Mutational analysis of a nanobody against a bacterial general stress protein

The target was the general stress protein FMN-binding split barrel domain-containing protein, from bacteria.

Target sequence, possibly a single domain: MPDPTTPEQHHVVDLMSKAKVAMLTTTTADGRIVSRPMALQETEFDGDLWFFTYETSAKARQISAHPEVNVAFTDATGHSWTSLVGRASLVHDRERAKSLWAKPLQAWFPDGPQTEGLVLLKVEADTAEYWDGPSSTIAYIAQAARAAVTRNPDHDPIRNRTVEL

Starting nanobody, numbered sequentially rather than by an antibody scheme: DVQLVESGGGSVQAGGSLRLSCAASGRTISDDFVAWFRQAPGKEREFVVAIPVAYSTISYADSVKGRFTISVDNAKDTVYLQMNSLKPEDTAVYYCAADPDDISMIPFLKYWGLGTQVTVSS

Modelled complex:
Amino acid sequence: MPDPTTPEQHHVVDLMSKAKVAMLTTTTADGRIVSRPMALQETEFDGDLWFFTYETSAKARQISAHPEVNVAFTDATGHSWTSLVGRASLVHDRERAKSLWAKPLQAWFPDGPQTEGLVLLKVEADTAEYWDGPSSTIAYIAQAARAAVTRNPDHDPIRNRTVEL
Amino acid sequence: DVQLVESGGGSVQAGGSLRLSCAASGRTISDDFVAWFRQAPGKEREFVVAIPVAYSTISYADSVKGRFTISVDNAKDTVYLQMNSLKPEDTAVYYCAADPDDISMIPFLKYWGLGTQVTVSS
């Protein structure tokens, strides 16, 4: 979502810019739901999340078989929480890897963006639900949903899926 | 039950050598990201070397480059750290760590050994 158009989309952009670490949740080959921490990039959130990984990593294999994922994070104060639903894929894009590159990555990827086995993991966000007030709020991020939808509490489908926690 | 067990630590004179071993049990390490860290008393844990075992691409900390060599025996699920030309500043507890994920630069690998002491006297 290159230009956020709703207050909810603007707020998700802000929450993402303040987060440093997220939990990426994936599905294993035998159907188990698992998570691991991931460093968030310091680029402005535009509807896609980008991560560096090895193609043989557990997360890379899992998303290749089961691309539906969740990305969850909280701010440093612990006063907001966000749950993002999306689809993950592996992307071989050398120019993108160069543009996202940062020196601390050298410890994991010693040959820089050209490191053998390095791949980008992209998460295309669909929706994000966040809690930073008395109730949760949904941002619709996918291109067709983002362009066409205004928030309507009486017809909030993701709120129905999460309210019965 | 997954365990990493370090061995091979001890005391040596400056300029000497030691070979550390990290034996994994309860999992195969052939697709893991494996690393050595060290911690001297009163200091923060320090990165030493890492290898994504499938690719044999090795990243050494600048302080050990050219003196330390990591190697892997996949048949034994064992990682070795050959430490040559040891200096007093190499004195630390050395920890082996492994993770099936590379966790994108977060220094929280999933499996850790209990460490082995290396002491280098001048």

All structures and binding effects described here were predicted by computation, and none was measured.

1. In the p.Tyr55Gly variant, the binder's predicted hold on the target was far weaker. Tyr55, in CDR2, had rested against target Tyr54, Thr56, Glu116 and Gly117, whereas the mutant could not be placed reliably. Glycine has no side chain to cover this patch, which probably explained the loss. The starting design remained the incumbent.

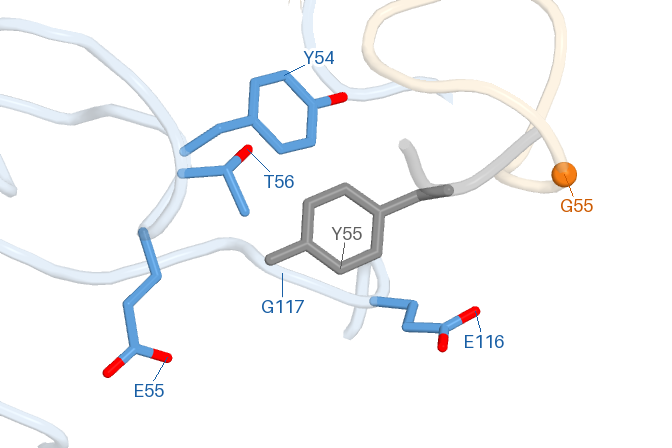
The p.Tyr55Gly variant laid onto the earlier pose, with the old side chain gray, the new residue orange and target Tyr54, Thr56, Glu116 and Gly117 blue. Only one of the repeated predictions is pictured each time, with dashes for its possible hydrogen bonds; the text counts only contacts that most of the models share.

2. The CDR3 mutation p.Ile103Phe was assessed, and its computed effect was inconsequential. Isoleucine had only grazed target Pro37 and Lys59, while phenylalanine settled against Pro37. The closer contact brought no evident advantage, and the mutation was not retained.

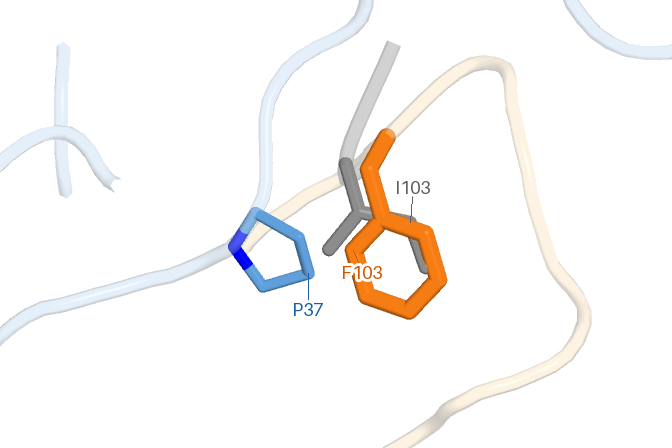
Binder p.Ile103Phe beside target Pro37.

3. For p.Pro52Lys in CDR2 with p.Asp101Leu in CDR3, modelled binding showed a large loss relative to the incumbent. Binder Pro52 had lain against target Tyr54, and binder Asp101 had formed salt bridges with target Arg36 and Lys59. No dependable complex emerged, and this design alone could not apportion the damage. The pair was discarded.

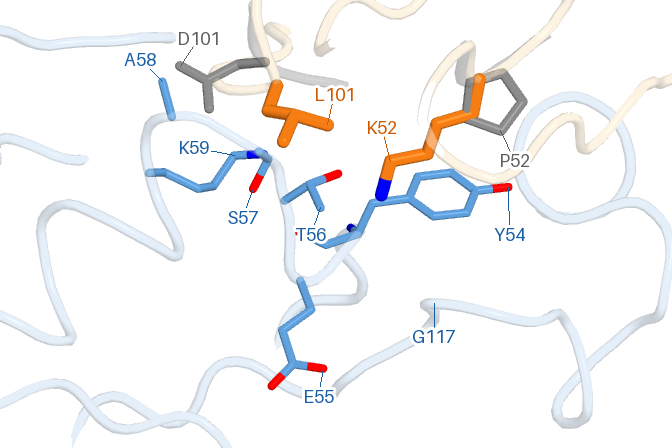
Binder p.Pro52Lys and p.Asp101Leu laid onto the earlier pose, near target Tyr54, Ala58 and Lys59.

4. With p.Asp101Leu alone, the binder's hold was predicted to be far weaker. Besides its salt bridges, the aspartate had hydrogen-bonded to the backbone of target Ala58 and Lys59. Leucine is similar in size, but its side chain offers neither charge nor hydrogen-bond acceptors, a likely reason that no reliable pose was found. This mutation thus sufficed for a large loss, leaving the effect of p.Pro52Lys unknown. Asp101 was kept.

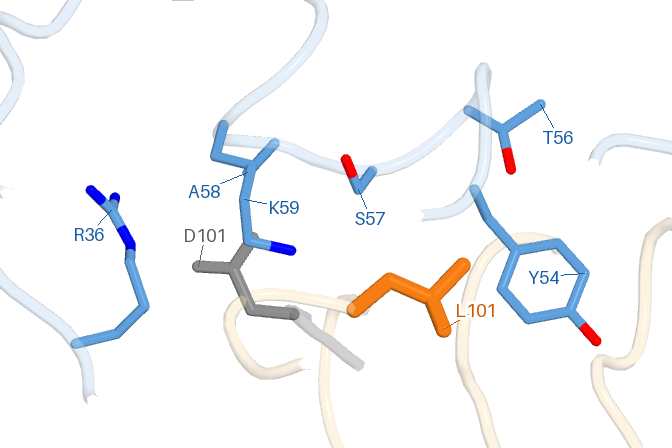
Binder p.Asp101Leu with target Arg36, Ala58 and Lys59.

5. Assessment of p.Thr57Val, in CDR2, returned a prediction of benefit. Threonine had contacted target Pro110 and Thr115; valine preserved those contacts and also reached Glu116. Exchanging a hydroxyl for a methyl group keeps the branched shape, and the more nonpolar surface plausibly fitted this target loop better. This design became the incumbent.

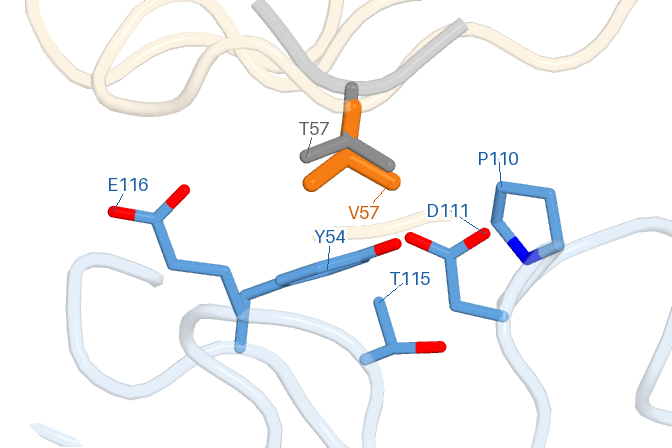
Binder p.Thr57Val with target Pro110, Thr115 and Glu116.

6. Binding was modelled for p.Tyr55Asn with p.Asp101Gln, and the result fell far below the incumbent. The binder gave up both the ring that had met target Tyr54 and Thr56 and the charge that had paired with target Arg36 and Lys59, and its placement became uncertain. Either amide could have been responsible, and neither was carried forward.

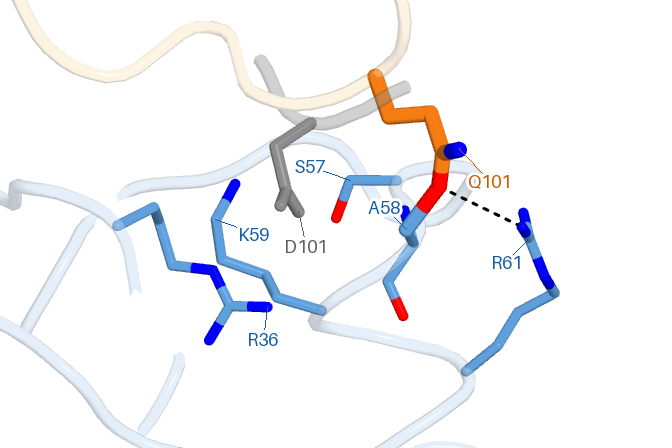
Binder p.Asp101Gln near target Arg36, Ala58 and Lys59.

7. In the p.Tyr55Asp variant, the expected hold on the target was much weaker. No credible arrangement replaced the tyrosine's contacts with target Tyr54, Thr56, Glu116 and Gly117. As with glycine, lost nonpolar bulk was the likely cause, perhaps compounded by a negative charge near target Glu55 and Glu116. The incumbent stood.

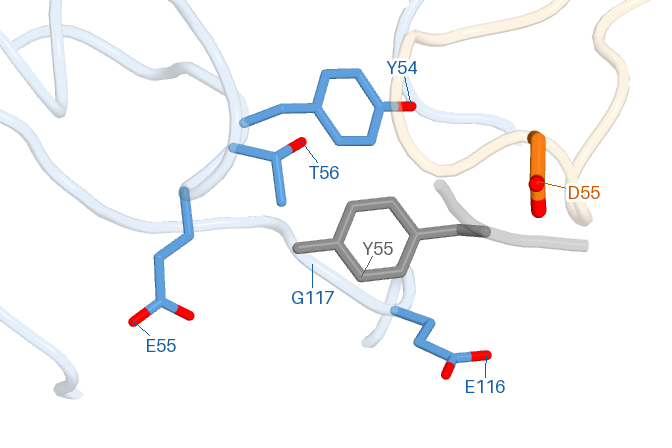
Binder p.Tyr55Asp among target Tyr54, Glu55, Thr56 and Glu116.

8. The p.Asp101Glu variant was evaluated, and the computed verdict was detrimental. Glutamate maintained the salt bridges to target Arg36 and Lys59 and the hydrogen bond to the Lys59 backbone, but lost that to the Ala58 backbone. The decline was milder than with leucine, suggesting that charge supplied much of the interaction while aspartate's shorter reach completed the fit. Aspartate was retained.

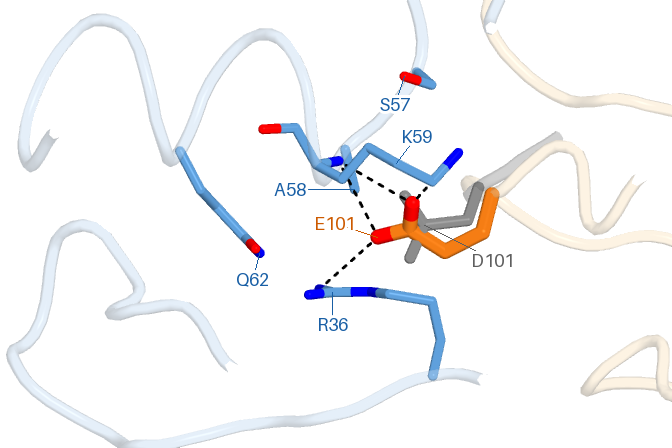
Binder p.Asp101Glu alongside target Arg36, Ala58 and Lys59.

9. For the CDR3 pair p.Pro100Leu and p.Asp102Asn, predicted binding showed a large loss against the incumbent. Binder Pro100 had shared a main-chain hydrogen bond with target Ala58. Binder Asp102 had hydrogen-bonded to target Thr53 and the Tyr54 backbone, and formed a salt bridge with Lys59. The mutant yielded no trustworthy complex and was dropped; lost loop rigidity, lost charge or both may have mattered.

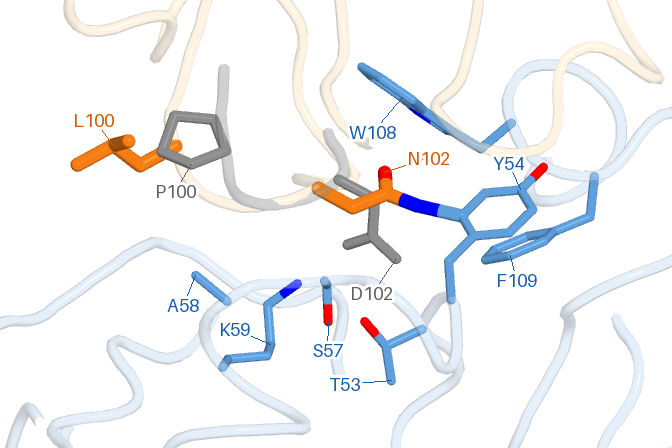
Binder p.Pro100Leu and p.Asp102Asn with target Thr53, Tyr54, Ala58 and Lys59.

10. With p.Tyr55Leu in CDR2 and p.Ile106Thr in CDR3, the binder's modelled hold was essentially unchanged. Leucine still met target Tyr54 and Thr56, though no longer Glu116 or Gly117. Ile106 had leaned on target Trp108, whereas threonine merely brushed it, Pro37 and Ala39. Elsewhere, binder Ser59 gained contact with target Pro110, and binder Asp31 lost its salt bridge to target Arg61. A sizeable hydrophobic residue therefore seemed adequate at position 55, although the mutations might have offset each other. Neither was adopted.

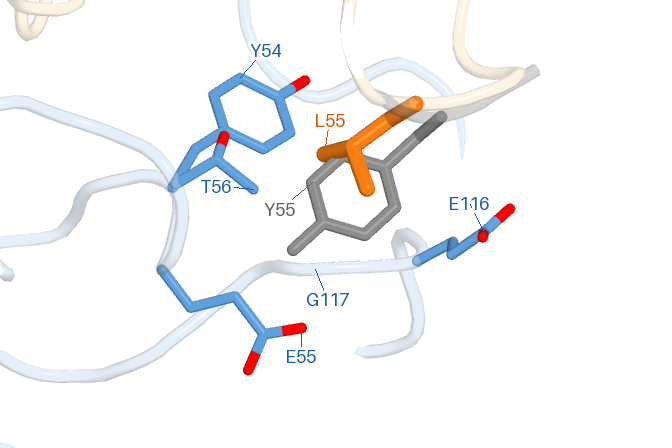
Binder p.Tyr55Leu with target Tyr54, Thr56, Glu116 and Gly117.

11. The CDR1 mutation p.Phe33Gln was assessed and predicted to be severely detrimental. Phenylalanine had nestled against target Tyr54 and Trp108, and with glutamine no convincing binding mode was found. A flexible polar amide was presumably a poor partner for these aromatic rings. Phe33 stayed.

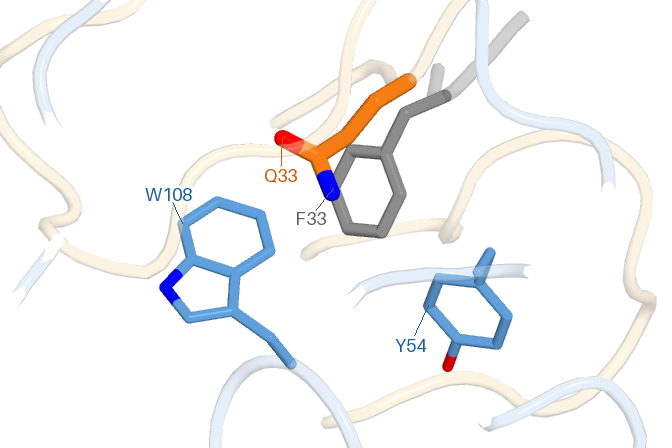
Binder p.Phe33Gln beside target Tyr54 and Trp108.

12. Binding was computed for p.Ile58Phe with p.Ser59Gly, both in CDR2, and the result was far poorer than for the incumbent. Ile58 had made only glancing contact with target Pro110, while Ser59 had hydrogen-bonded to the backbone of target Ala107. The mutant could not be positioned with any assurance and was set aside. Crowding by the ring and loosening by glycine were both possible, but could not be separated.

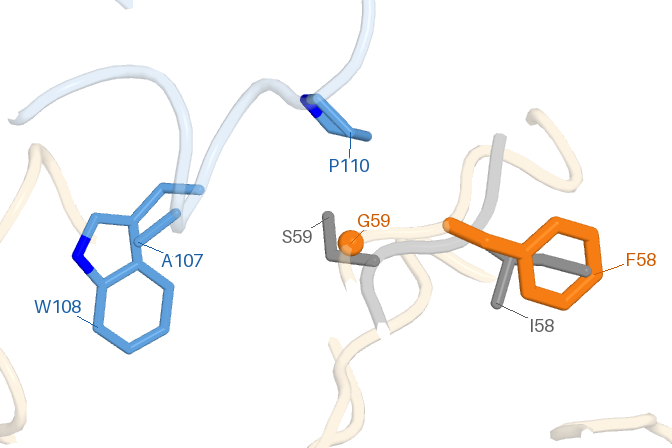
Binder p.Ile58Phe and p.Ser59Gly near target Ala107, Trp108 and Pro110.

13. In the variant combining p.Asp101Trp and p.Ile103Met in CDR3, the predicted hold was far weaker. No reliable complex was obtained. Tryptophan put a bulky neutral ring where the carboxylate had engaged target Arg36 and Lys59, whereas Ile103 had only skimmed target Trp108. Earlier designs made position 101 the likelier cause, though methionine was not tested alone. Both mutations were rejected.

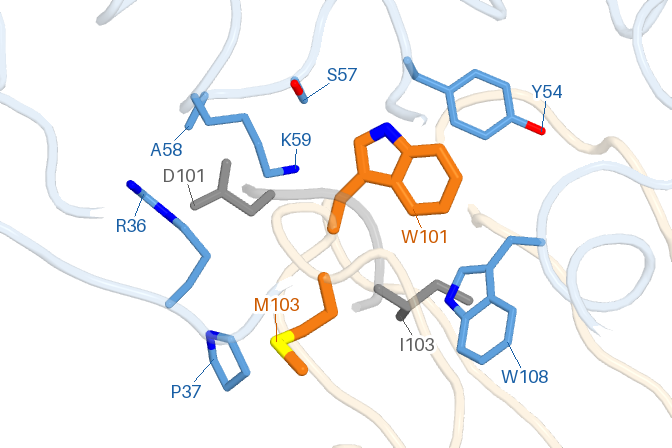
Binder p.Asp101Trp and p.Ile103Met with target Arg36, Pro37, Lys59 and Trp108.

14. Evaluation of p.Ser104Pro, in CDR3, gave a computed verdict of benefit. In the incumbent, serine had scarcely reached target Met38; proline instead sat against target Trp108 and Phe109, and binder Ile106 gained contact with target Ala39. The proline ring probably suited these aromatic residues and may also have steadied the loop. This design, which retained p.Thr57Val, became the incumbent.

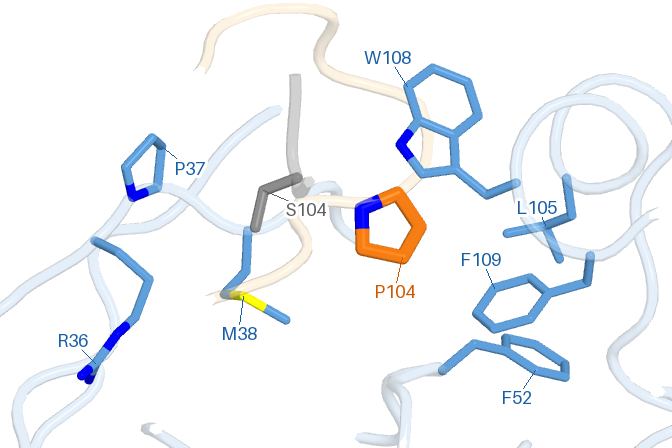
Binder p.Ser104Pro with target Met38, Trp108 and Phe109.

15. For p.Asp31Asn in CDR1 with p.Ile103Asn in CDR3, predicted binding showed a gain over the incumbent. Binder residue 31 exchanged its salt bridge with target Arg61 for contact with target Thr56. Ile103 had by then rested on target Pro37, whereas asparagine only lightly touched it, Arg36, Lys59 and Trp108. Binder Asp102 gained a backbone hydrogen bond to target Trp108 and lost one to Lys59. These exchanges did not clearly explain the gain, and neither mutation could be credited alone. Both were kept.

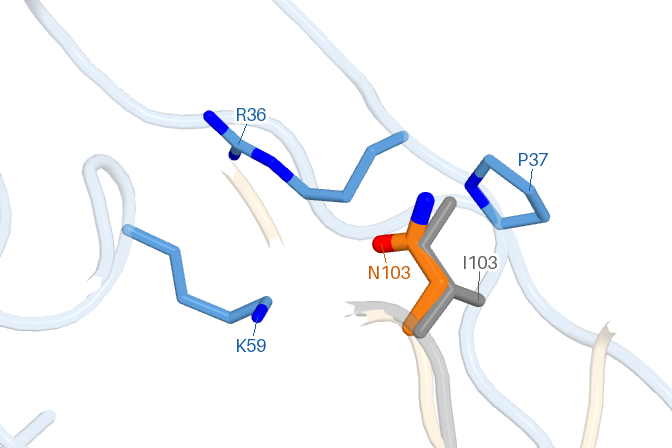
Binder p.Ile103Asn near target Arg36, Pro37 and Lys59.

The best design overall carried p.Asp31Asn, p.Thr57Val, p.Ile103Asn and p.Ser104Pro. It was predicted to bind far better than the starting nanobody, and its interface was modelled with confidence.

Final sequence: DVQLVESGGGSVQAGGSLRLSCAASGRTISNDFVAWFRQAPGKEREFVVAIPVAYSVISYADSVKGRFTISVDNAKDTVYLQMNSLKPEDTAVYYCAADPDDNPMIPFLKYWGLGTQVTVSS

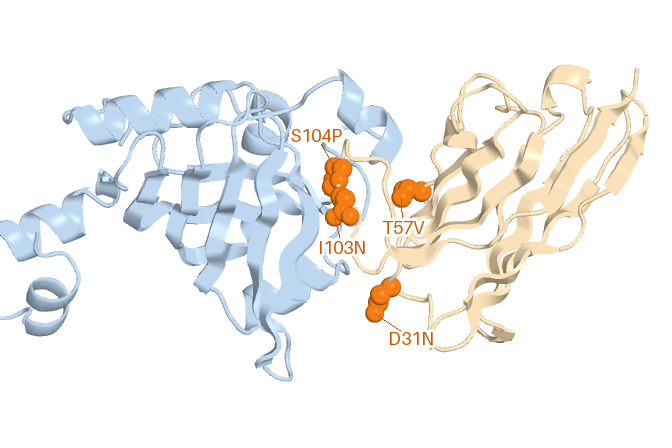
The whole final complex, with the target pale blue, the binder pale orange and the side chains that differ from the start as orange spheres.

Taken together, the predictions favored an acidic CDR3 segment flanked by nonpolar contacts. Binder position 101 was best served by aspartate, facing target Arg36, Lys59 and the backbone around Ala58. Binder Pro100 and Asp102 extended this polar network, although they were only altered together. Among the nonpolar contacts, the predictions favored phenylalanine at binder position 33 against target Tyr54 and Trp108, tyrosine or possibly leucine at 55 against target Tyr54 and Thr56, valine at 57 against target Pro110 and Thr115, and proline at 104 against target Trp108 and Phe109. Binder Met105 and Ile106 covered the surface around target Ala39, but their individual contributions were not isolated.

Binder positions 31 and 103 appeared more permissive: asparagines were favored there as a pair, and the salt bridge to target Arg61 seemed dispensable. The changes to avoid, on these predictions, were neutralizing or lengthening Asp101, placing glycine or aspartate at 55, and replacing the ring at 33 with a polar amide, along with the paired mutations tried at 58 and 59 and at 100 and 102.